User: What surface does this 93-residue minibinder cover on the sulfurtransferase TusA from Alphaproteobacteria?

Target: MWTKCNIAASSSDMEHDDTLDAVGLLCPLPVLKARKRLKSLQTGQVLRMVASDPAAQIDVPHFCTEADHTFLGTDESDENTVYYIQKN

Starting binder: QSEEDAEKVFSQFILEYRRKLYRRMLKKDPKKMAKYIKKMFKQHAENPDEVIKYFKENYKKKISDNKEELVEEFKEIANMSDEDVIKILRKVL

Predicted structure:
Amino acid sequence: MWTKCNIAASSSDMEHDDTLDAVGLLCPLPVLKARKRLKSLQTGQVLRMVASDPAAQIDVPHFCTEADHTFLGTDESDENTVYYIQKN
Amino acid sequence: QSEEDAEKVFSQFILEYRRKLYRRMLKKDPKKMAKYIKKMFKQHAENPDEVIKYFKENYKKKISDNKEELVEEFKEIANMSDEDVIKILRKVL
């Protein structure tokens, strides 16, 4: 009998080490501020960024790929989206 | 010549990976898209060093070295009519 379970990751209420408020900022300002904040974090630490720009949903994964950080996921509320970025 | 300058700045400060999203936004609500673009360029004018550096680093296309001229064009775009912004967006997207 096969007993292995798929690992399901929840993106809501994820553990994090720092928070960045980018509400009201439009491209490219949210990722510019995230880049600066990530410089002050240690490898493995997680930045939680809140943004209202609809374009951040494409900008953040793209930034993580180019900056060699890990995009862990999002959590959506009312008008904002929360992004979780792990520093590598 | 001012219209051609705005088209050039739009092209330089719109990243290729965003084009599909922007086309969708323009189709859904052109006036809202125009207001979004104007607010974005207003923020560019308020943060010119960071914005210009970001696009130079990520676009690898020559962008003017004249910061004052770029900031003036950002401000001009931010103050355009919705109709004119929509017209340019339909040309560049």

Advisor: It covers a largely hydrophobic target loop, Gly24 to Pro28, and the helices beside it. One helix presents Leu29, Leu32, Arg35 and Lys36. The other follows Asp53 and presents Pro54, Ala55, Ile58, Asp59, His62 and Glu66. All structures and binding effects described here are computed, and none is measured. Each candidate is compared with the working design, the best so far, which is initially the starting binder.

User: What does mutating binder Tyr17 to Arg do?

Advisor: It is predicted to be beneficial, and it enters the working design. On the binder's second helix, tyrosine lies against target Ile58 and His62 and hydrogen-bonds to Asp59. Arginine keeps that packing and forms a salt bridge with Asp59, so charge pairing probably explains the gain. Binder Met25 also comes to rest on target Pro54.

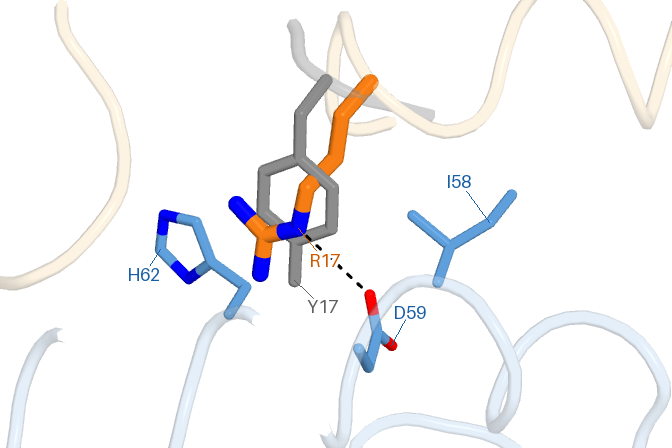
Binder Tyr17 to Arg, with the old side chain gray, the new one orange, and target Ile58, Asp59 and His62 blue. In every panel, a dashed line is a polar contact in that particular model; the description keeps to bonds found in a majority of the models.

User: What about Val51 to Tyr?

Advisor: This candidate is predicted to bind far more weakly, so valine stays. From the fourth helix, valine sits against target Pro28. Tyrosine finds no stable contact, and binder Phe55 loses its own contact with that proline. The ring may be too bulky for this spot.

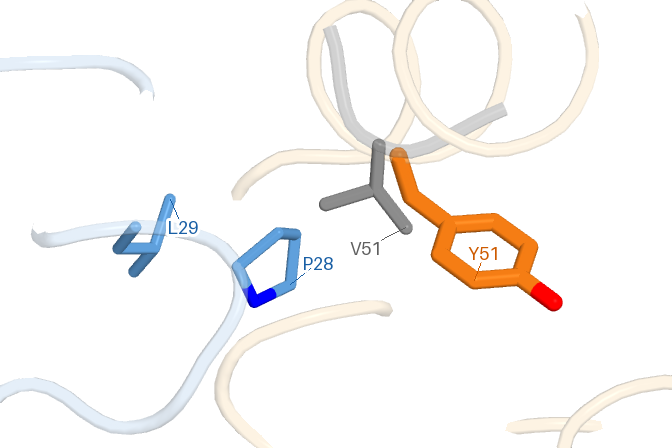
Binder Val51 to Tyr beside target Pro28 and Leu29.

User: And Asn58 to Gln together with Tyr59 to Ser?

Advisor: The pair is superior by the score, and both are carried forward. Neither original residue engages the target consistently. The longer glutamine, at the end of the fourth helix, reaches target Glu66 with a hydrogen bond, while serine in the following loop has no lasting contact. This comparison cannot tell which mutation is responsible.

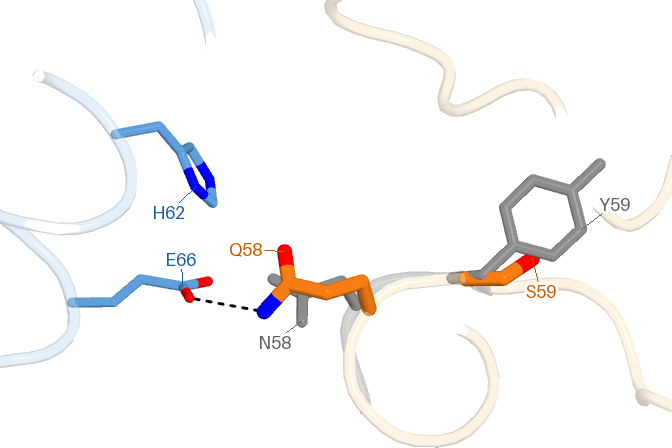
Binder Asn58 to Gln and Tyr59 to Ser, with target His62 and Glu66.

User: How does Arg17 to Tyr with Gln43 to Ile fare?

Advisor: It is predicted to be strongly deleterious and is set aside. Tyrosine trades the salt bridge with target Asp59 for a hydrogen bond. On the third helix, isoleucine still touches target Leu26 and Leu29 but cannot make glutamine's hydrogen bonds to the backbone of Gly24 and Leu26. Binder Leu21 and Met25 also leave target Pro54. Tyrosine is already the less favored residue at binder position 17, and the missing backbone bonds plausibly add to the cost.

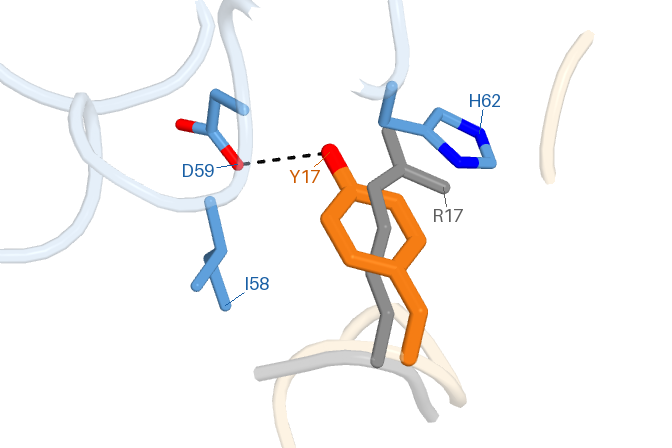
Binder Arg17 to Tyr near target Ile58, Asp59 and His62.

User: What happens with Leu21 to Met?

Advisor: The mutation is predicted to be neutral, and leucine remains. Both side chains extend from the second helix onto target Pro54, Ala55 and Ile58, a patch that seems to accept either medium-sized hydrophobic residue.

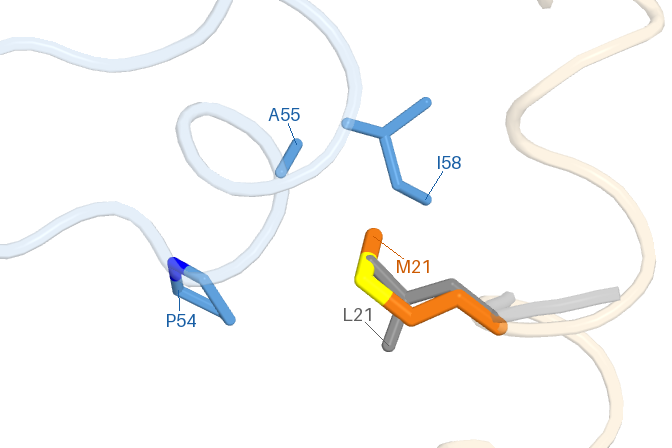
Binder Leu21 to Met with target Pro54, Ala55 and Ile58.

User: And Arg18 to Val plus Tyr22 to Ile?

Advisor: Predicted binding is about the same, so neither second-helix mutation is kept. Arginine touches target Cys27 and pairs with Asp59, whereas valine leans on Ala55 and Ile58. Isoleucine loses tyrosine's glancing contact with target Ala55. Binder Leu15 now meets target Cys27 and binder Arg17 hydrogen-bonds to target His62, but binder Met25 and Val51 leave their target prolines. The gains and losses may cancel.

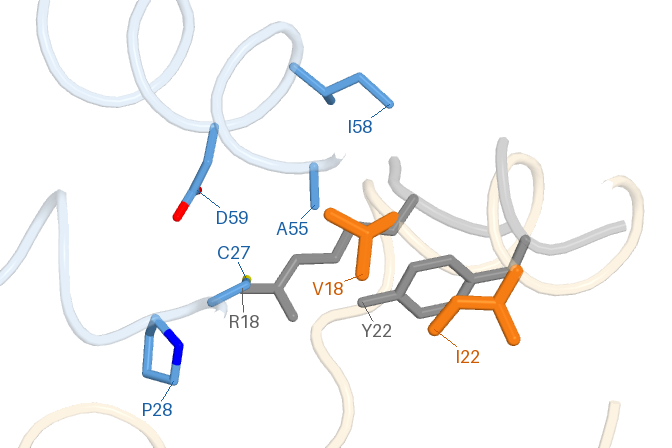
Binder Arg18 to Val and Tyr22 to Ile, with target Cys27, Pro28, Ala55, Ile58 and Asp59.

User: What of Leu21 to Arg with Tyr54 to Phe?

Advisor: This candidate is far inferior by the score and is dropped. Arginine retains only target Ile58 from leucine's patch, and binder Met25 comes off target Pro54. On the fourth helix, phenylalanine covers target Pro28 and Leu32 as tyrosine does. Putting a charge on a nonpolar patch looks the likelier cause, though the two mutations are not separated.

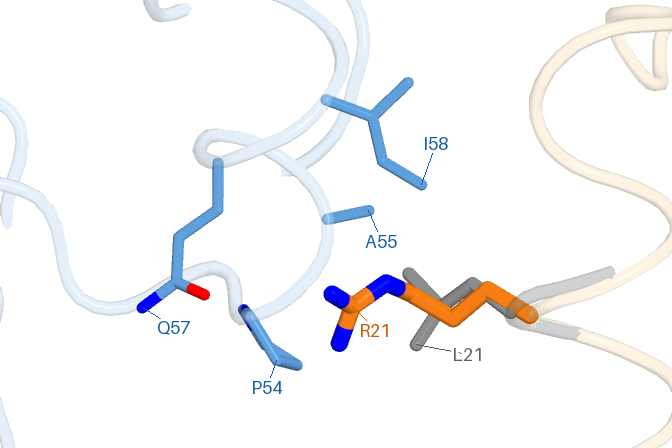
Binder Leu21 to Arg near target Pro54, Ala55, Gln57 and Ile58.

User: How about Tyr36 to Asn with Tyr54 to Ile?

Advisor: Much weaker binding is predicted, so both tyrosines stay. Binder Tyr36, on the third helix, rests on target Leu26 and hydrogen-bonds to Asp53, while the shorter asparagine only grazes Leu26. Isoleucine keeps the contacts with target Pro28 and Leu32. Some packing appears elsewhere, but binder Glu57 loses its salt bridge with target Arg35. The lost reach of Tyr36 is a plausible cause, although either mutation could contribute.

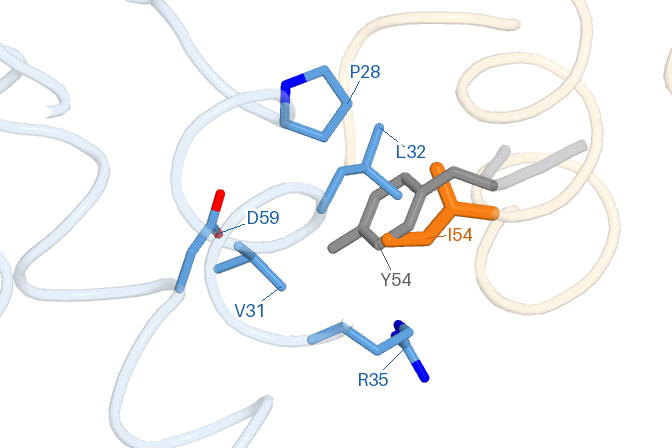
Binder Tyr54 to Ile with target Pro28, Val31, Leu32, Arg35 and Asp59.

User: What do Arg17 to Lys and Leu21 to Phe do together?

Advisor: They are predicted to be deleterious and are not adopted. Lysine touches only target His62, giving up Ile58 and the Asp59 salt bridge. Phenylalanine covers the same residues as leucine, though binder Met25 leaves target Pro54. Positive charge alone may not replace arginine's long, branched tip, but the larger ring may share the blame.

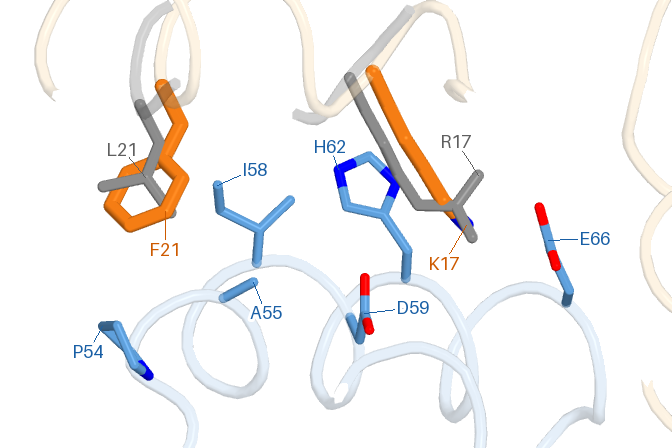
Binder Leu21 to Phe and Arg17 to Lys, with target Pro54, Ala55, Ile58, Asp59 and His62.

User: And Asn47 to Ala?

Advisor: It is about level by the score, and asparagine is retained. This binder loop residue lies against target Leu29, which alanine scarcely reaches, so that contact appears to contribute little.

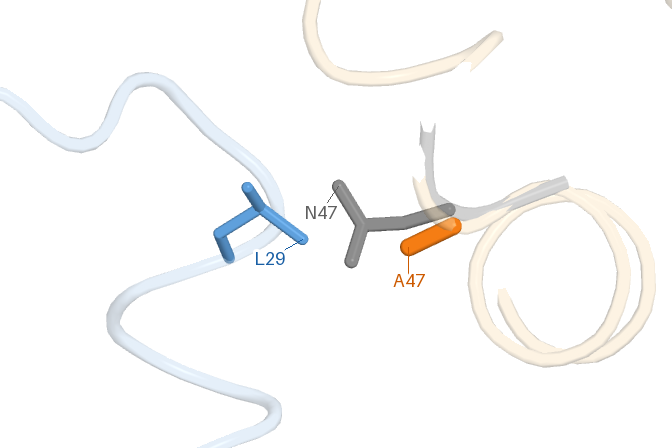
Binder Asn47 to Ala beside target Leu29.

User: What does Arg18 to His do?

Advisor: The candidate is predicted to bind more tightly and becomes the working design. Histidine keeps arginine's contact with target Cys27, replaces the Asp59 salt bridge with a hydrogen bond, and settles against Ala55, Ile58 and Asp59. It seems to combine the packing available to valine with a polar bond that valine cannot make. Farther away, binder Glu50 gains a salt bridge with target Lys36.

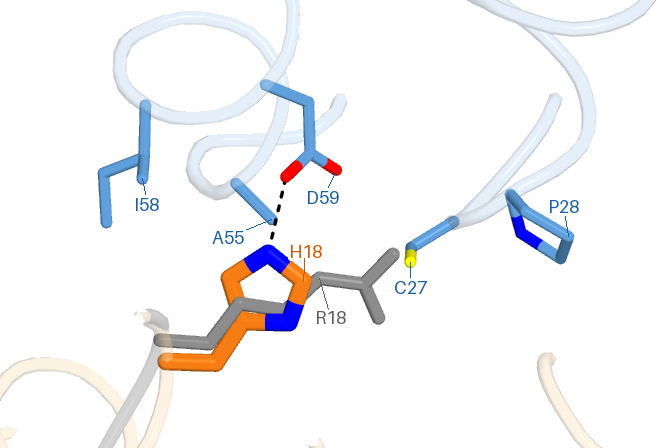
Binder Arg18 to His among target Cys27, Pro28, Ala55, Ile58 and Asp59.

User: How does Phe55 to Asp fare?

Advisor: It is predicted to be neutral, leaving the working design unchanged. Aspartate gives up this fourth-helix ring's contact with target Pro28, and the bridge from binder Glu50 to target Lys36 disappears too. The contacts do not explain why these losses cost so little.

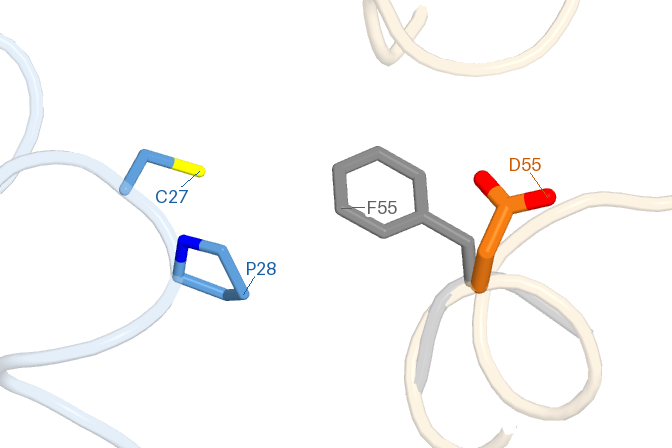
Binder Phe55 to Asp near target Cys27 and Pro28.

User: What about Lys39 to Tyr?

Advisor: Predicted binding hardly changes, and lysine stays. Either residue reaches from the third helix onto target Leu26, but only lysine hydrogen-bonds to the backbone of Gly24. That bond appears dispensable, as do two other contacts lost here: the packing of binder Gln43 on target Leu26, and the salt bridge of binder Glu50.

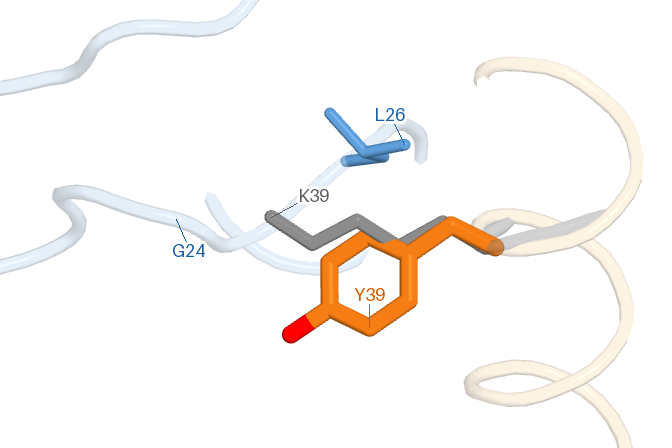
Binder Lys39 to Tyr with target Gly24 and Leu26.

User: And Met25 to Phe combined with Val51 to Tyr?

Advisor: The combination is predicted to be strongly deleterious and is discarded. Phenylalanine, on the second helix, still meets target Pro54, and this time tyrosine keeps the contact with target Pro28. However, binder Leu21 comes away from target Pro54 and Ala55, and binder Lys39 loses its backbone bond. The added bulk may disturb the fit. Val51 to Tyr carries a large predicted penalty alone, so the effect of phenylalanine remains unclear.

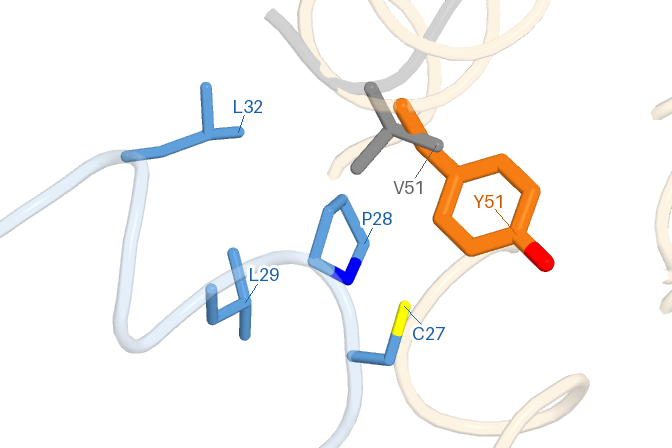
Binder Val51 to Tyr with target Cys27, Pro28, Leu29 and Leu32.

User: What happens with Gln58 to Asn?

Advisor: This reversal is predicted to be neutral, and glutamine is kept. The shorter amide loses the hydrogen bond to target Glu66 and only brushes His62. That bond therefore seems to matter little here. Binder Ser59 may have a part in the earlier paired gain, although its contacts offer no reason.

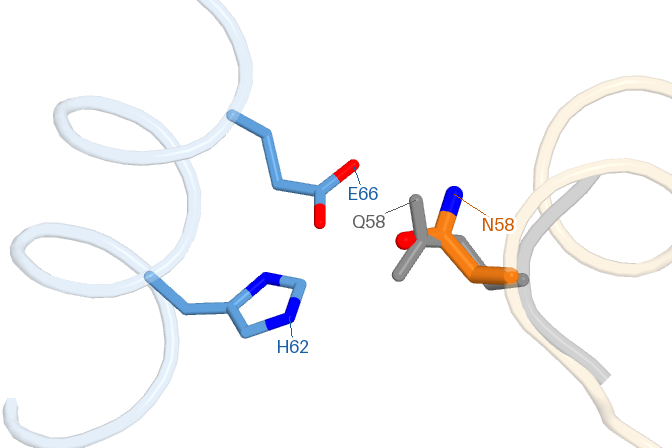
Binder Gln58 to Asn near target His62 and Glu66.

User: What of Arg17 to Asn with His18 to Tyr?

Advisor: The pair is inferior by the score, so neither is carried forward. Asparagine keeps target Ile58 but loses His62 and the Asp59 salt bridge. Tyrosine preserves most of histidine's contacts, including the hydrogen bond, but misses target Ala55. New contacts from binder Tyr54 to target Val31 and from binder Gln58 to target His62 apparently do not compensate. The lost salt bridge is a likely factor, though it is not isolated.

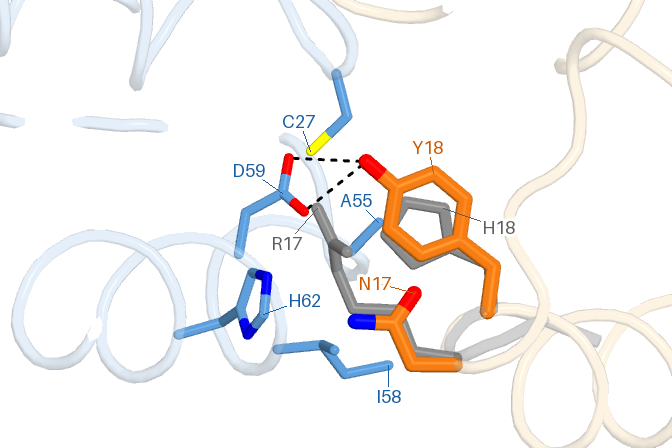
Binder His18 to Tyr and Arg17 to Asn, with target Cys27, Ala55, Ile58, Asp59 and His62.

User: And Glu50 to Trp?

Advisor: It is predicted to bind about equally well, and glutamate remains. At this fourth-helix position, tryptophan exchanges the salt bridge with target Lys36 for packing across Leu29, Leu32, Lys33 and Lys36. The wider contact may simply offset the lost charge pair.

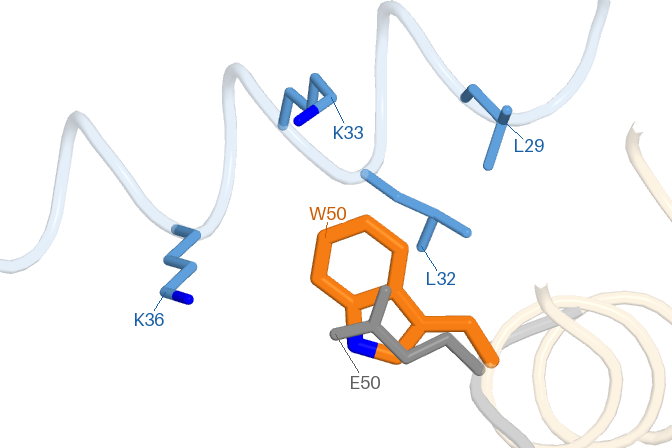
Binder Glu50 to Trp beside target Leu29, Leu32, Lys33 and Lys36.

User: Which design is best overall, and what does this target want from a binder?

Advisor: The best carries Tyr17 to Arg, Arg18 to His, Asn58 to Gln and Tyr59 to Ser. It is far superior to the start by the score, and its interface is predicted with confidence.

Final binder: QSEEDAEKVFSQFILERHRKLYRRMLKKDPKKMAKYIKKMFKQHAENPDEVIKYFKEQSKKKISDNKEELVEEFKEIANMSDEDVIKILRKVL

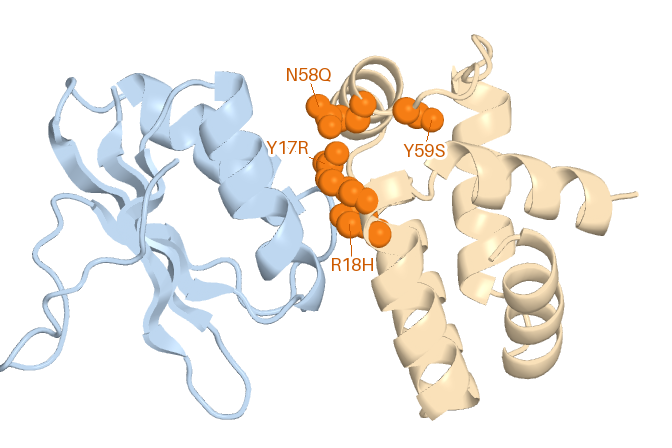
The whole final complex, with the target pale blue, the binder pale orange, and side chains that differ from the start as orange spheres.

Around target Asp59, the predictions favor side chains that both pack and make a polar bond: arginine at binder position 17 and histidine at 18, each supported by a single mutation. Beside them, target Pro54, Ala55 and Ile58 suit a medium-sized hydrophobic residue, leucine or methionine, at binder position 21.

Along the target loop, they favor compact binder Val51 against target Pro28. They also support keeping binder Gln43 for its backbone hydrogen bonds and binder Tyr36 for its reach to target Leu26 and Asp53, though that evidence comes from paired mutations. Binder Tyr54 covers target Pro28 and Leu32 but is never varied alone. Binder positions 39, 47, 50, 55 and 58 each tolerate the single substitution tried.

The clearest thing to avoid is tyrosine at binder position 51. With less certainty, the predictions also argue against arginine at 21, against losing the hydrogen bonds from 36 or 43, and against any residue at 17 that gives up the salt bridge with target Asp59.